The target is acyl carrier protein from Methylobacterium.

Target sequence: MTPPTSTSSRSDRGAVEAAARATFARLVETWGRPDLENPGPEDDVYERLDSFAVVELLLETESEIERTVGRYVPLANESILDSTKSPLRRFQGWIDYVAETVEHG

Starting nanobody, numbered sequentially along the chain: QVQLVESGGGLVQAGDSLRLSCAASGRTDSIKIMGWFRQAPGKERERVASIFVEFDIPDYADSVKGRFTISRDNAKRTLYLQMNTLKPEDTAVYYCAALSRRANTYWGQGTQVTVSS

Computed backbone of the complex, before any changes:
């Protein structure tokens, strides 16, 4: 028995990535941080957020993902706040982290 | 619902130490991060220190690194801020804050810390 179509998997990933990007954009506006608008894929977001903001991003992203895919996927990981290992050291790294976590979770 | 109650503020001299406490009650199992913020007269509220509850990872503002230590007592549901080598610039109202998965940020009433030169 093979899985349905790869289109379903790609639709989920695309929707998840869009949800993560939209969440970040909304929070940038809420935080009043125009310096963080429209980050490039290699932009280091970790350096520019404090830990409270990082956890807010994590929690709001979890909520948006749950709304998008219909199930709760925890995103918390001790690497999130690690200065060397955080996926937030590259904005695309964050988007990839979220998508991969939902895929395997 | 989470309630946060700060204590331990006061008037001290530069160089002194002070320990703030924040007692948490209510649905505290939903808390994901706790922290201390401060607001000096005429300034915006700023984060001082926070702790990522699930992994017990602390984080500090640059202005307090090496001088302040955040910690928790799990059994007492209490957050602490040990403030050493206090400076007049640390004068502010200090607020305990918590962020939970389903609720917005919860705030305590604040406790005044005044550091005289």
């Amino acid at each position: 028995m093979t899985p349905p179509t790869s289109t379903s998997s790609r639709s989920d990933r695309g929707a998840v990535e869009a949800a993560a990007r939209a969440t970040f954009a909304r929070l940038v506006e809420t935080w009043g941080r125009p310096d963080l608008e429209n980050p490039g894929p290699e932009d280091d977001v970790y350096e520019r957020l404090d830990s409270f903001a990082v956890v807010e991003l994590l929690l709001e992203t979890e909520s948006e993902i749950e709304r998008t895919v219909g199930r709760y996927v925890p995103l918390a990981n001790e690497s999130i706040l690690d200065s060397t290992k955080s996926p937030l050291r590259r904005f695309q790294g964050w988007i990839d982290y979220v998508a991969e976590t939902v895929e395997h979770g | 619902q989470v309630q946060l109650v700060e204590s331990g503020g006061g008037l001290v001299q530069a160089g002194d130490s002070l320990r703030l406490s924040c007692a948490a009650s209510g649905r505290t199992d939903s808390i994901k991060i706790m922290g201390w913020f401060r607001q000096a007269p005429g300034k915006e509220r700023e984060r001082v220190a926070s702790i990522f509850v699930e992994f017990d990872i602390p984080d500090y503002a640059d202005s307090v690194k090496g001088r302040f230590t955040i910690s928790r007592d799990n059994a007492k549901r209490t957050l602490y801020l040990q403030m050493n080598t206090l400076k007049p610039e640390d004068t502010a109202v200090y607020y305990c804050a918590a962020l939970s998965r389903r609720a917005n940020t919860y705030w305590g009433q604040g406790t005044q810390v005044t550091v005289s030169s």

Every structure and outcome here comes from computational prediction, with nothing measured in a lab.

## Round 1: Arg101 to Tyr

Problem: Binder Arg101, in the CDR3 loop, only grazes target Leu59. Can you tell me how binding shifts, if at all, with Arg101 to Tyr?

Solution: Predicted binding doesn't shift appreciably, so the starting nanobody remains the working design. The tyrosine brushes target Leu59, Glu66 and Tyr72, probably burying too little of its ring to matter.

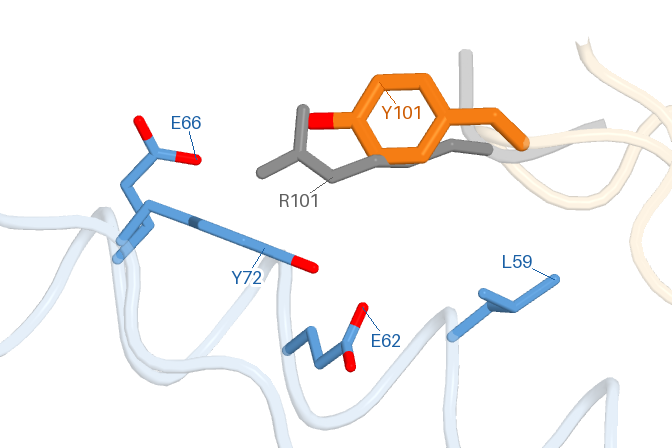
Arg101 to Tyr, with the old side chain in gray, the new in orange, and target Leu59, Glu62, Glu66 and Tyr72 in blue. Only one of the repeated predictions is pictured each time, with dashes for its possible hydrogen bonds; the text follows the consensus of the predictions, so the two can differ.

## Round 2: Arg101 to Gly

Problem: Now judge Arg101 to Gly, which removes the binder side chain that grazes target Leu59. Does binding drop?

Solution: No, it is predicted to hold steady, and the working design keeps arginine. Glycine still skims target Leu59. Since a charge, a ring and no side chain all fare alike, this position seems to contribute little.

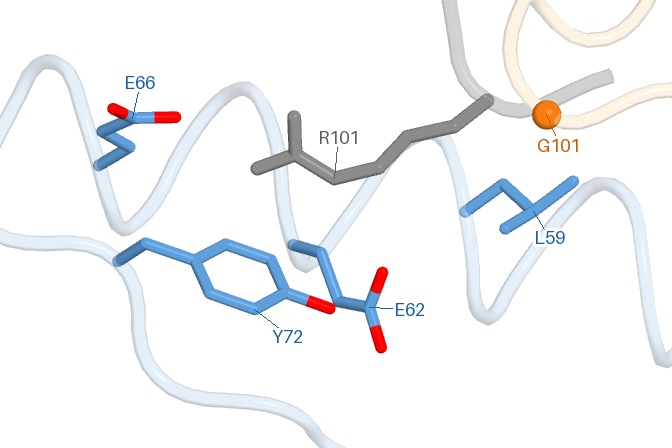
Arg101 to Gly, with target Leu59, Glu62, Glu66 and Tyr72.

## Round 3: Gly35 to Arg, Glu54 to Gln

Problem: Binder Gly35, in CDR1, lightly touches target Phe52, and binder Glu54, in CDR2, just reaches target Ala76. True or false: with Gly35 to Arg and Glu54 to Gln, the nanobody binds less well than the working design.

Solution: True, it is predicted to bind far less well, and both swaps are dropped. No reliable bound arrangement emerges, so there are no contacts to read. A long, charged arginine may crowd target Phe52, though the swaps are not tested separately.

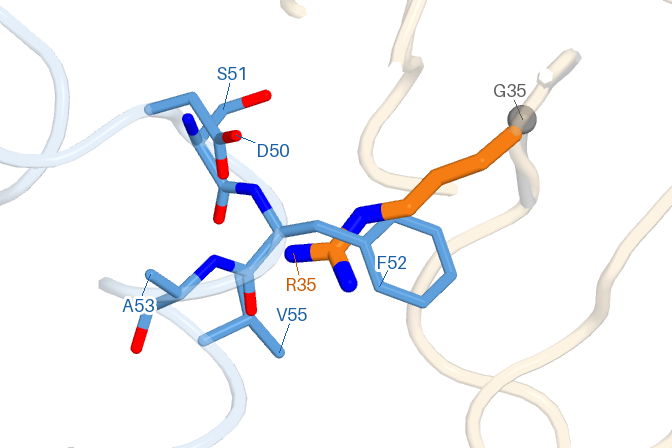
Gly35 to Arg, laid onto the earlier design's pose, with target Asp50, Ser51, Phe52, Ala53 and Val55.

## Round 4: Ile33 to Leu, Leu99 to Glu

Problem: Binder Ile33, in CDR1, rests against target Ser51, Phe52 and Val55. Binder Leu99, in CDR3, covers target Phe52, Val55, Glu56 and Leu59. Does binding get worse or better with Ile33 to Leu and Leu99 to Glu?

Solution: Worse, the prediction says, so neither is kept. The new leucine misses target Ser51. The glutamate gives up target Val55 and Leu59 and brings its negative charge close to target Glu56. Lost packing and repulsion could both contribute.

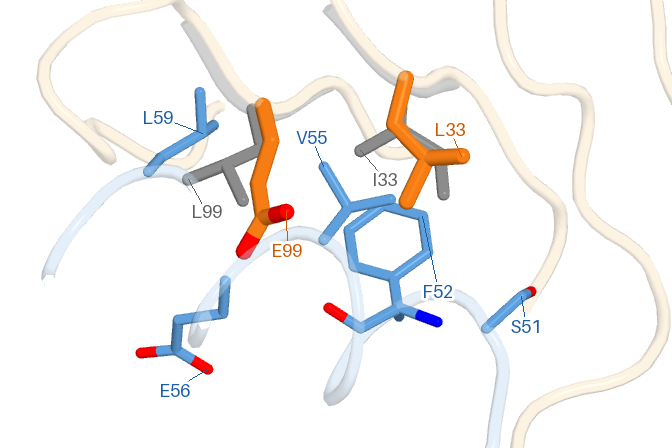
Ile33 to Leu and Leu99 to Glu, with target Ser51, Phe52, Val55, Glu56 and Leu59.

## Round 5: Ile33 to Tyr

Problem: Return to binder Ile33, seated on target Ser51, Phe52 and Val55. Does Ile33 to Tyr sacrifice binding strength?

Solution: No, predicted strength is about preserved, and without a gain isoleucine stays. Tyrosine keeps those partners and hydrogen bonds to target Ser51 and the backbone of target Phe52. Elsewhere, gains include a salt bridge from binder Arg102 to target Glu66, while binder Arg47, Ser50 and Asp59 lose packing. These changes may cancel out.

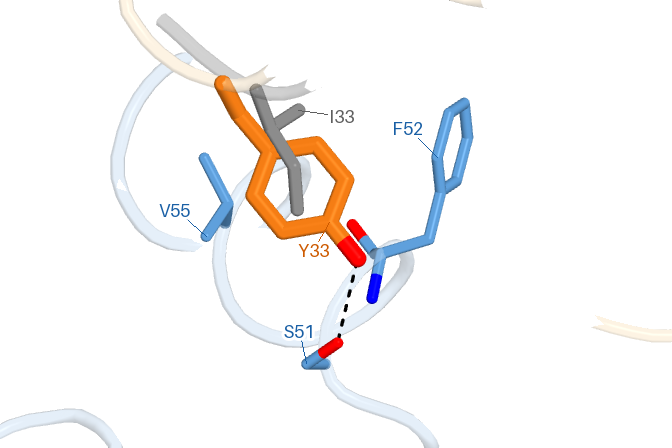
Ile33 to Tyr, with target Ser51, Phe52 and Val55.

## Round 6: Ile33 to Asn, Glu54 to Leu

Problem: Binder Ile33 meets target Ser51, Phe52 and Val55, while binder Glu54 skims target Ala76. Is Ile33 to Asn with Glu54 to Leu likely to strengthen binding?

Solution: No, it is predicted to weaken it, and the pair is set aside. The leucine still only skims target Ala76. The asparagine loses target Ser51, and binder Ser50 slips off target Phe52, despite new contacts farther away. A polar side chain on this greasy patch is a plausible cause, but neither swap is isolated.

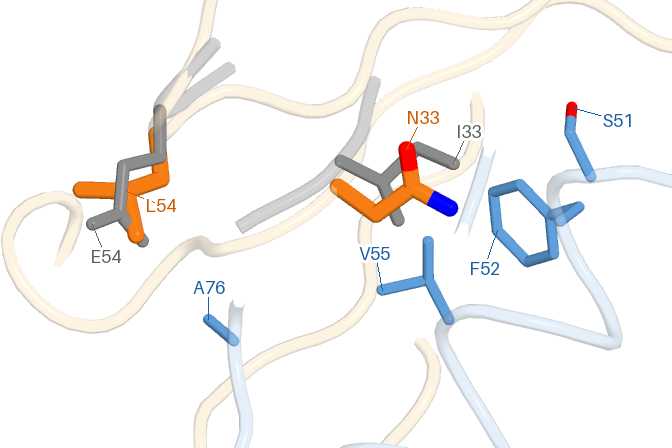
Ile33 to Asn and Glu54 to Leu, with target Ser51, Phe52, Val55 and Ala76.

## Round 7: Phe55 to Leu

Problem: Binder Phe55, in CDR2, lies along a target loop at Ala76, Asn77 and Glu78. Which way does binding shift, if at all, with Phe55 to Leu?

Solution: Computed binding shifts downward, so phenylalanine stays. Leucine contacts target Glu78 and Leu81 but leaves Ala76 and Asn77, and binder Ile57 loses target Glu78. A broad, flat ring probably covers this loop better than a smaller, branched side chain.

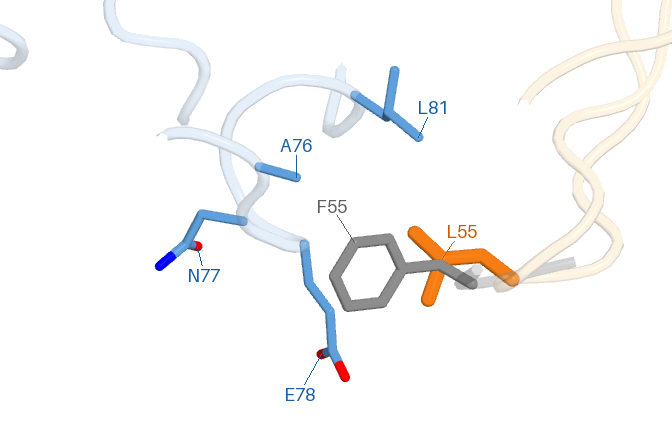
Phe55 to Leu, with target Ala76, Asn77, Glu78 and Leu81.

## Round 8: Ala103 to Ile

Problem: Binder Ala103, in CDR3, has no consistent contact with the target. Judge Ala103 to Ile: does binding drop?

Solution: No, predicted binding climbs, and Ile103 joins the working design. It settles against target Leu59 and Glu60. The longer hydrophobic side chain probably spans a gap that alanine's methyl group cannot, burying more of the target helix.

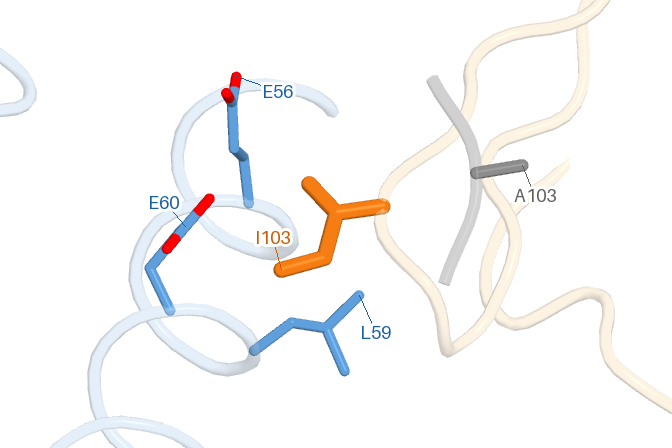
Ala103 to Ile, with the old binder laid onto the new pose, beside target Glu56, Leu59 and Glu60.

## Round 9: Ile33 to Thr

Problem: Consider again binder Ile33, against target Ser51, Phe52 and Val55. True or false: with Ile33 to Thr, the nanobody no longer binds as well as the working design.

Solution: True, and the predicted loss is large, so isoleucine remains. Threonine keeps target Phe52 and Val55 but loses Ser51, and binder Ser50 comes away from target Phe52. Reaching target Ser51 may be what matters: leucine and asparagine also miss it in variants that fare worse, whereas the tolerated tyrosine keeps it.

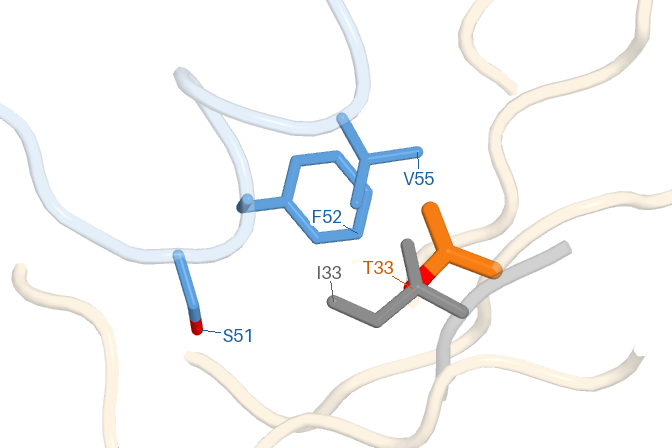
Ile33 to Thr, with target Ser51, Phe52 and Val55.

## Round 10: Gly35 to Leu

Problem: Binder Gly35 makes only glancing contact with target Phe52. Can you tell me whether binding gets worse or better with Gly35 to Leu?

Solution: Far worse, by prediction, and the swap is discarded. The variant cannot be placed on the target with confidence. Glycine's lack of a side chain may leave room for the ring of target Phe52, and leucine would fill that space.

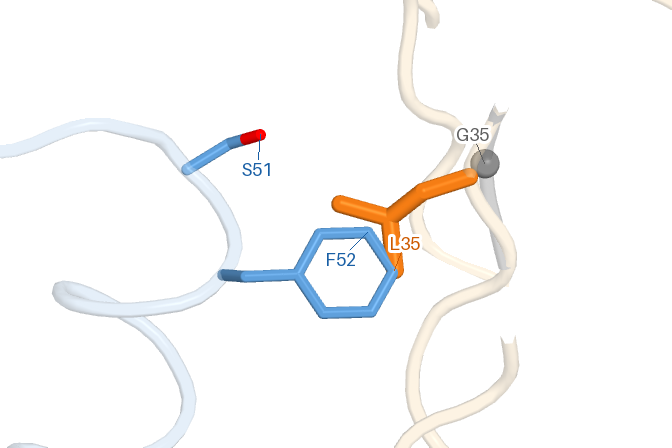
Gly35 to Leu, laid onto the earlier design's pose, with target Ser51 and Phe52.

## Round 11: Ala97 to Asn

Problem: Binder Ala97, at the start of CDR3, sits against target Phe52. Does Ala97 to Asn sacrifice binding strength?

Solution: Yes, a great deal of predicted strength is lost, so alanine stays. Asparagine still meets target Phe52, so the contacts alone don't explain the result. Burying a larger, polar amide beside the ring may be costly.

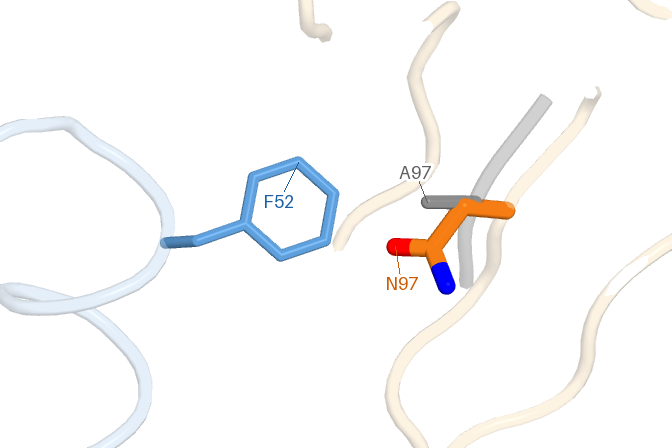
Ala97 to Asn, with target Phe52.

## Round 12: Ser50 to Phe

Problem: Binder Ser50, in CDR2, hydrogen bonds to target Ser51 and leans on target Phe52. Is Ser50 to Phe likely to strengthen binding?

Solution: No, it is expected to weaken it sharply, and serine is retained. The ring touches target Ser51, Phe52, Val55 and Leu81, but the hydrogen bond is gone. Although some contacts form elsewhere, binder Ile33 loses target Ser51 and Phe52, and binder Arg47 loses its packing against target Asp50. The added bulk seems to displace neighbors that already fit.

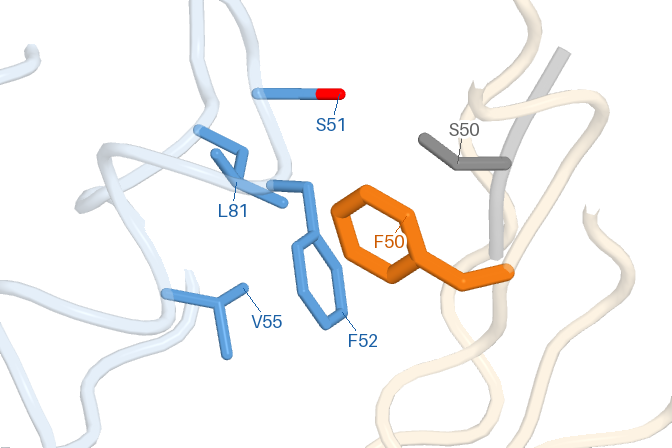
Ser50 to Phe, with target Ser51, Phe52, Val55 and Leu81.

## Round 13: Gly35 to Pro

Problem: Binder Gly35 lies just within reach of target Phe52. How does binding shift, if at all, with Gly35 to Pro?

Solution: Modelled binding shifts steeply downward, and glycine stays. Proline presses on target Phe52, but binder Ser50 and Ala97 lose that ring, and binder Leu99 loses target Val55. New polar contacts from binder Asp59 and Arg102 do not compensate. Like arginine and leucine, proline probably takes up needed space, and it may also strain the backbone.

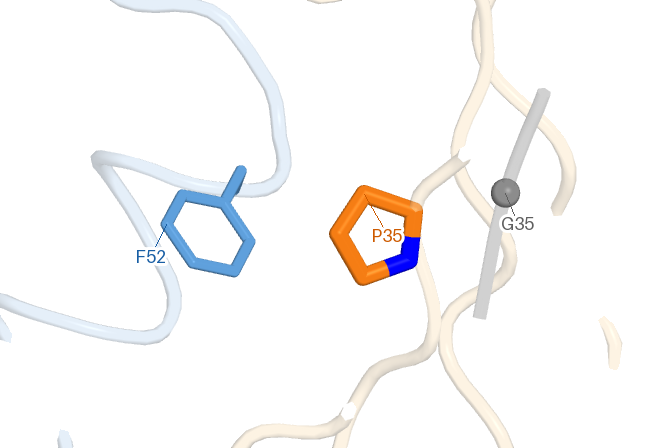
Gly35 to Pro, with target Phe52.

## Round 14: Ser100 to Thr, Thr105 to Tyr

Problem: In the binder's CDR3, Ser100 grazes target Leu59, and Thr105 has no regular partner on the target. Judge Ser100 to Thr with Thr105 to Tyr: does binding drop?

Solution: No, it climbs in the prediction, and both swaps enter the working design. Binder Thr100 still only grazes target Leu59, while Tyr105 lies against target Phe52 and Glu56 and hydrogen bonds to the latter. Binder Arg101 also gains a salt bridge to target Glu62. Tyrosine's ring and hydroxyl plausibly suit this aromatic and acidic pair, but neither swap can be credited alone.

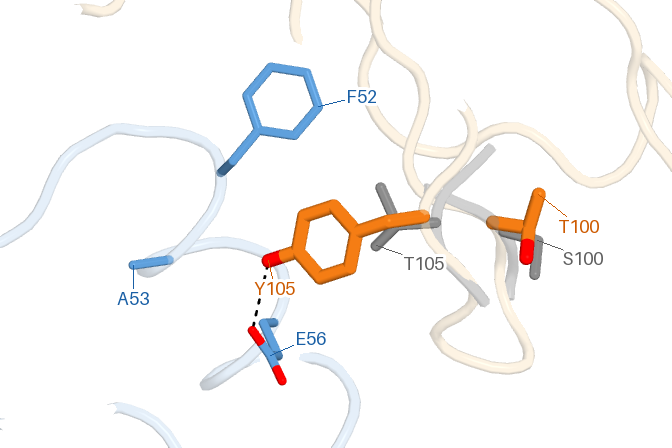
Ser100 to Thr and Thr105 to Tyr, with target Phe52, Ala53 and Glu56.

## Round 15: Ala98 to Val, Ile103 to Phe

Problem: Also in CDR3, binder Ala98 brushes target Phe52, and binder Ile103 now rests on target Glu56, Leu59 and Glu60. Is binding worse or better with Ala98 to Val and Ile103 to Phe?

Solution: Worse, as computed, so neither carries forward. Valine still just brushes target Phe52. The phenylalanine keeps target Leu59 and Glu60 but trades Glu56 for Ser63, and binder Arg101 leaves target Tyr72. The ring may fit the helix less well, or valine may disturb the base of the loop.

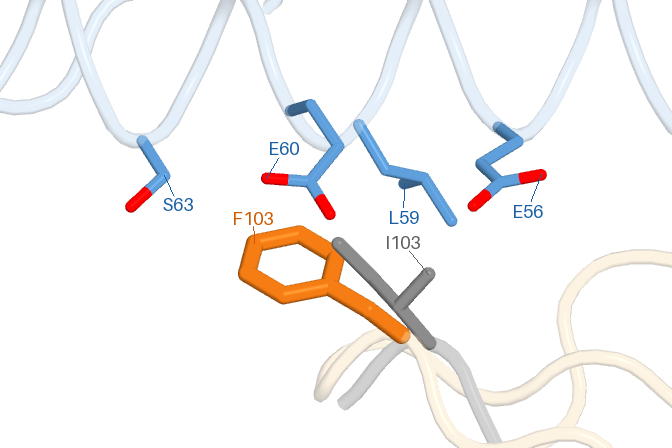
Ile103 to Phe, with target Glu56, Leu59, Glu60 and Ser63.

## Round 16: Ala97 to Trp, Tyr105 to Lys

Problem: Binder Ala97 and Tyr105 both contact target Phe52, and the tyrosine also rests on and hydrogen bonds to target Glu56. Does Ala97 to Trp with Tyr105 to Lys sacrifice binding strength?

Solution: Yes, predicted strength falls heavily, and both are rejected. Lysine forms a salt bridge with target Glu56 but gives up Phe52. Tryptophan touches target Phe52, while binder Leu99 loses target Phe52 and Val55, and binder Arg101 loses its salt bridge. Crowding by tryptophan, removal of the tyrosine ring, or both may outweigh the new charge pair.

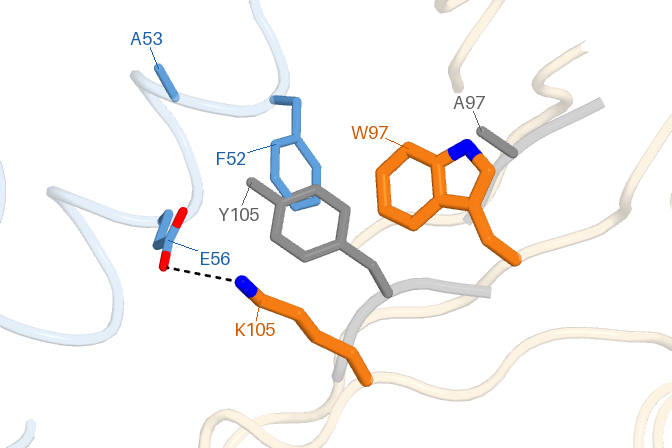
Ala97 to Trp and Tyr105 to Lys, with target Phe52, Ala53 and Glu56.

## Round 17: Gly35 to Arg, Phe52 to Met

Problem: Binder Gly35 skims target Phe52, while the binder's own Phe52, in CDR2, nestles against target Val55 and Leu81. Are the binder swaps Gly35 to Arg and Phe52 to Met likely to strengthen binding?

Solution: No, they are predicted to weaken it greatly, and the working design stands. No dependable complex is found. Every variant replacing binder Gly35 has fared far worse, which makes arginine the suspect and leaves methionine's own effect unknown.

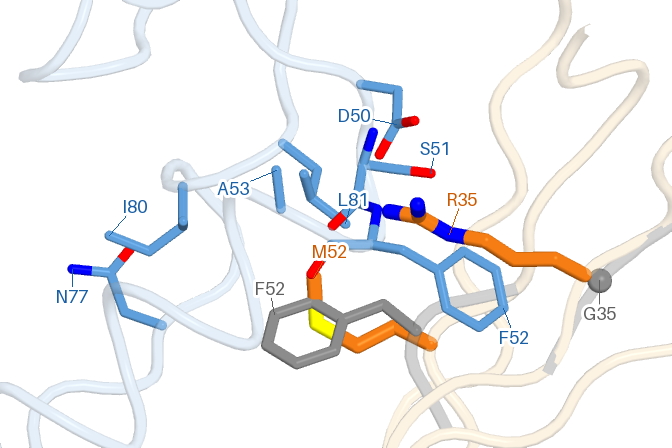
Binder Gly35 to Arg and Phe52 to Met, laid onto the earlier design's pose, with target residues including Ser51, Phe52, Ile80 and Leu81.

## Round 18: Met34 to Ile

Problem: Binder Met34, in CDR1, has only marginal contact with target Phe52. True or false: with Met34 to Ile, the nanobody binds less well than the working design.

Solution: False, it is predicted to bind better, and Ile34 is kept. Its contact with target Phe52 remains marginal, and binder Arg101 loses its salt bridge to target Glu62 and its packing against target Tyr72, so the contacts don't explain the gain. The beta-branched isoleucine may steady the strand carrying binder Ile33 and Gly35.

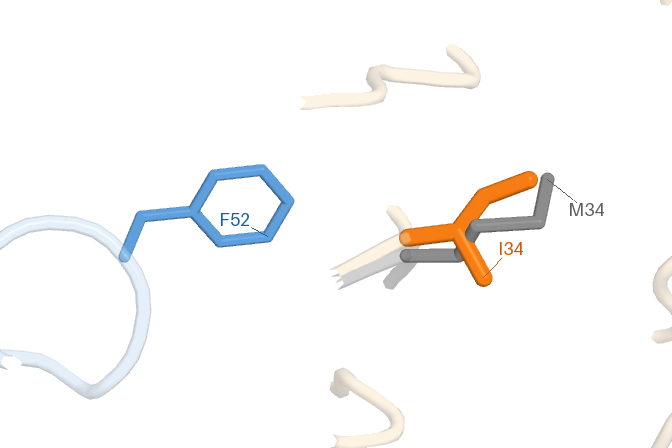
Met34 to Ile, with target Phe52.

## What this target wants

The best design overall carries Met34 to Ile, Ser100 to Thr, Ala103 to Ile and Thr105 to Tyr. It is predicted to bind far better than the starting nanobody, and its interface is modelled with confidence.

Final sequence: QVQLVESGGGLVQAGDSLRLSCAASGRTDSIKIIGWFRQAPGKERERVASIFVEFDIPDYADSVKGRFTISRDNAKRTLYLQMNTLKPEDTAVYYCAALTRRINYYWGQGTQVTVSS

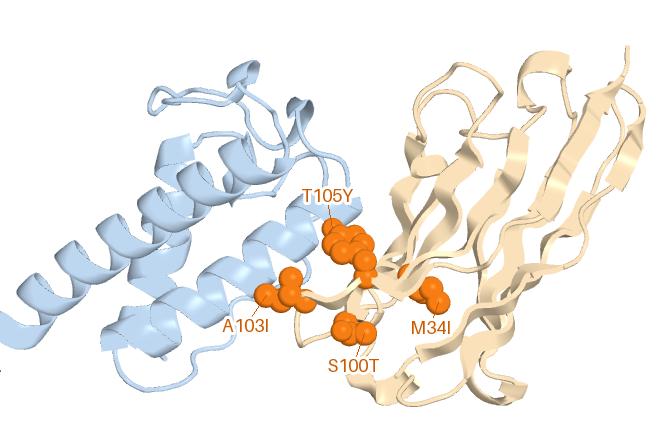
The whole final complex, with the target in pale blue, the binder in pale orange, and side chains that differ from the start as orange spheres.

The predictions favor a binder that surrounds target Phe52 while leaving it room. Binder Gly35, Ser50 and Ala97 stay small, with the serine hydrogen bonding to target Ser51, while binder Ile33, framework Phe37 and Leu99 supply hydrophobic walls. Binder position 33 appears to need a side chain that also reaches target Ser51, as isoleucine and tyrosine do.

Around that center, the favored design keeps binder Phe52 against target Val55, Leu58 and Leu81, and the ring of binder Phe55 along the target loop from Ala76 to Glu78. It extends CDR3's coverage with Ile103 on target Leu59 and Glu60, and with Tyr105, introduced alongside Thr100, on target Phe52 and Glu56. Isoleucine is preferred to methionine at binder position 34, perhaps indirectly, and position 101 looks tolerant.

The predictions argue against any side chain at binder position 35, added bulk at 50 or 97, a short polar residue at 33 and, less certainly, a negative charge at 99 beside target Glu56. They favor adding contact at the rim while keeping the space for target Phe52 open.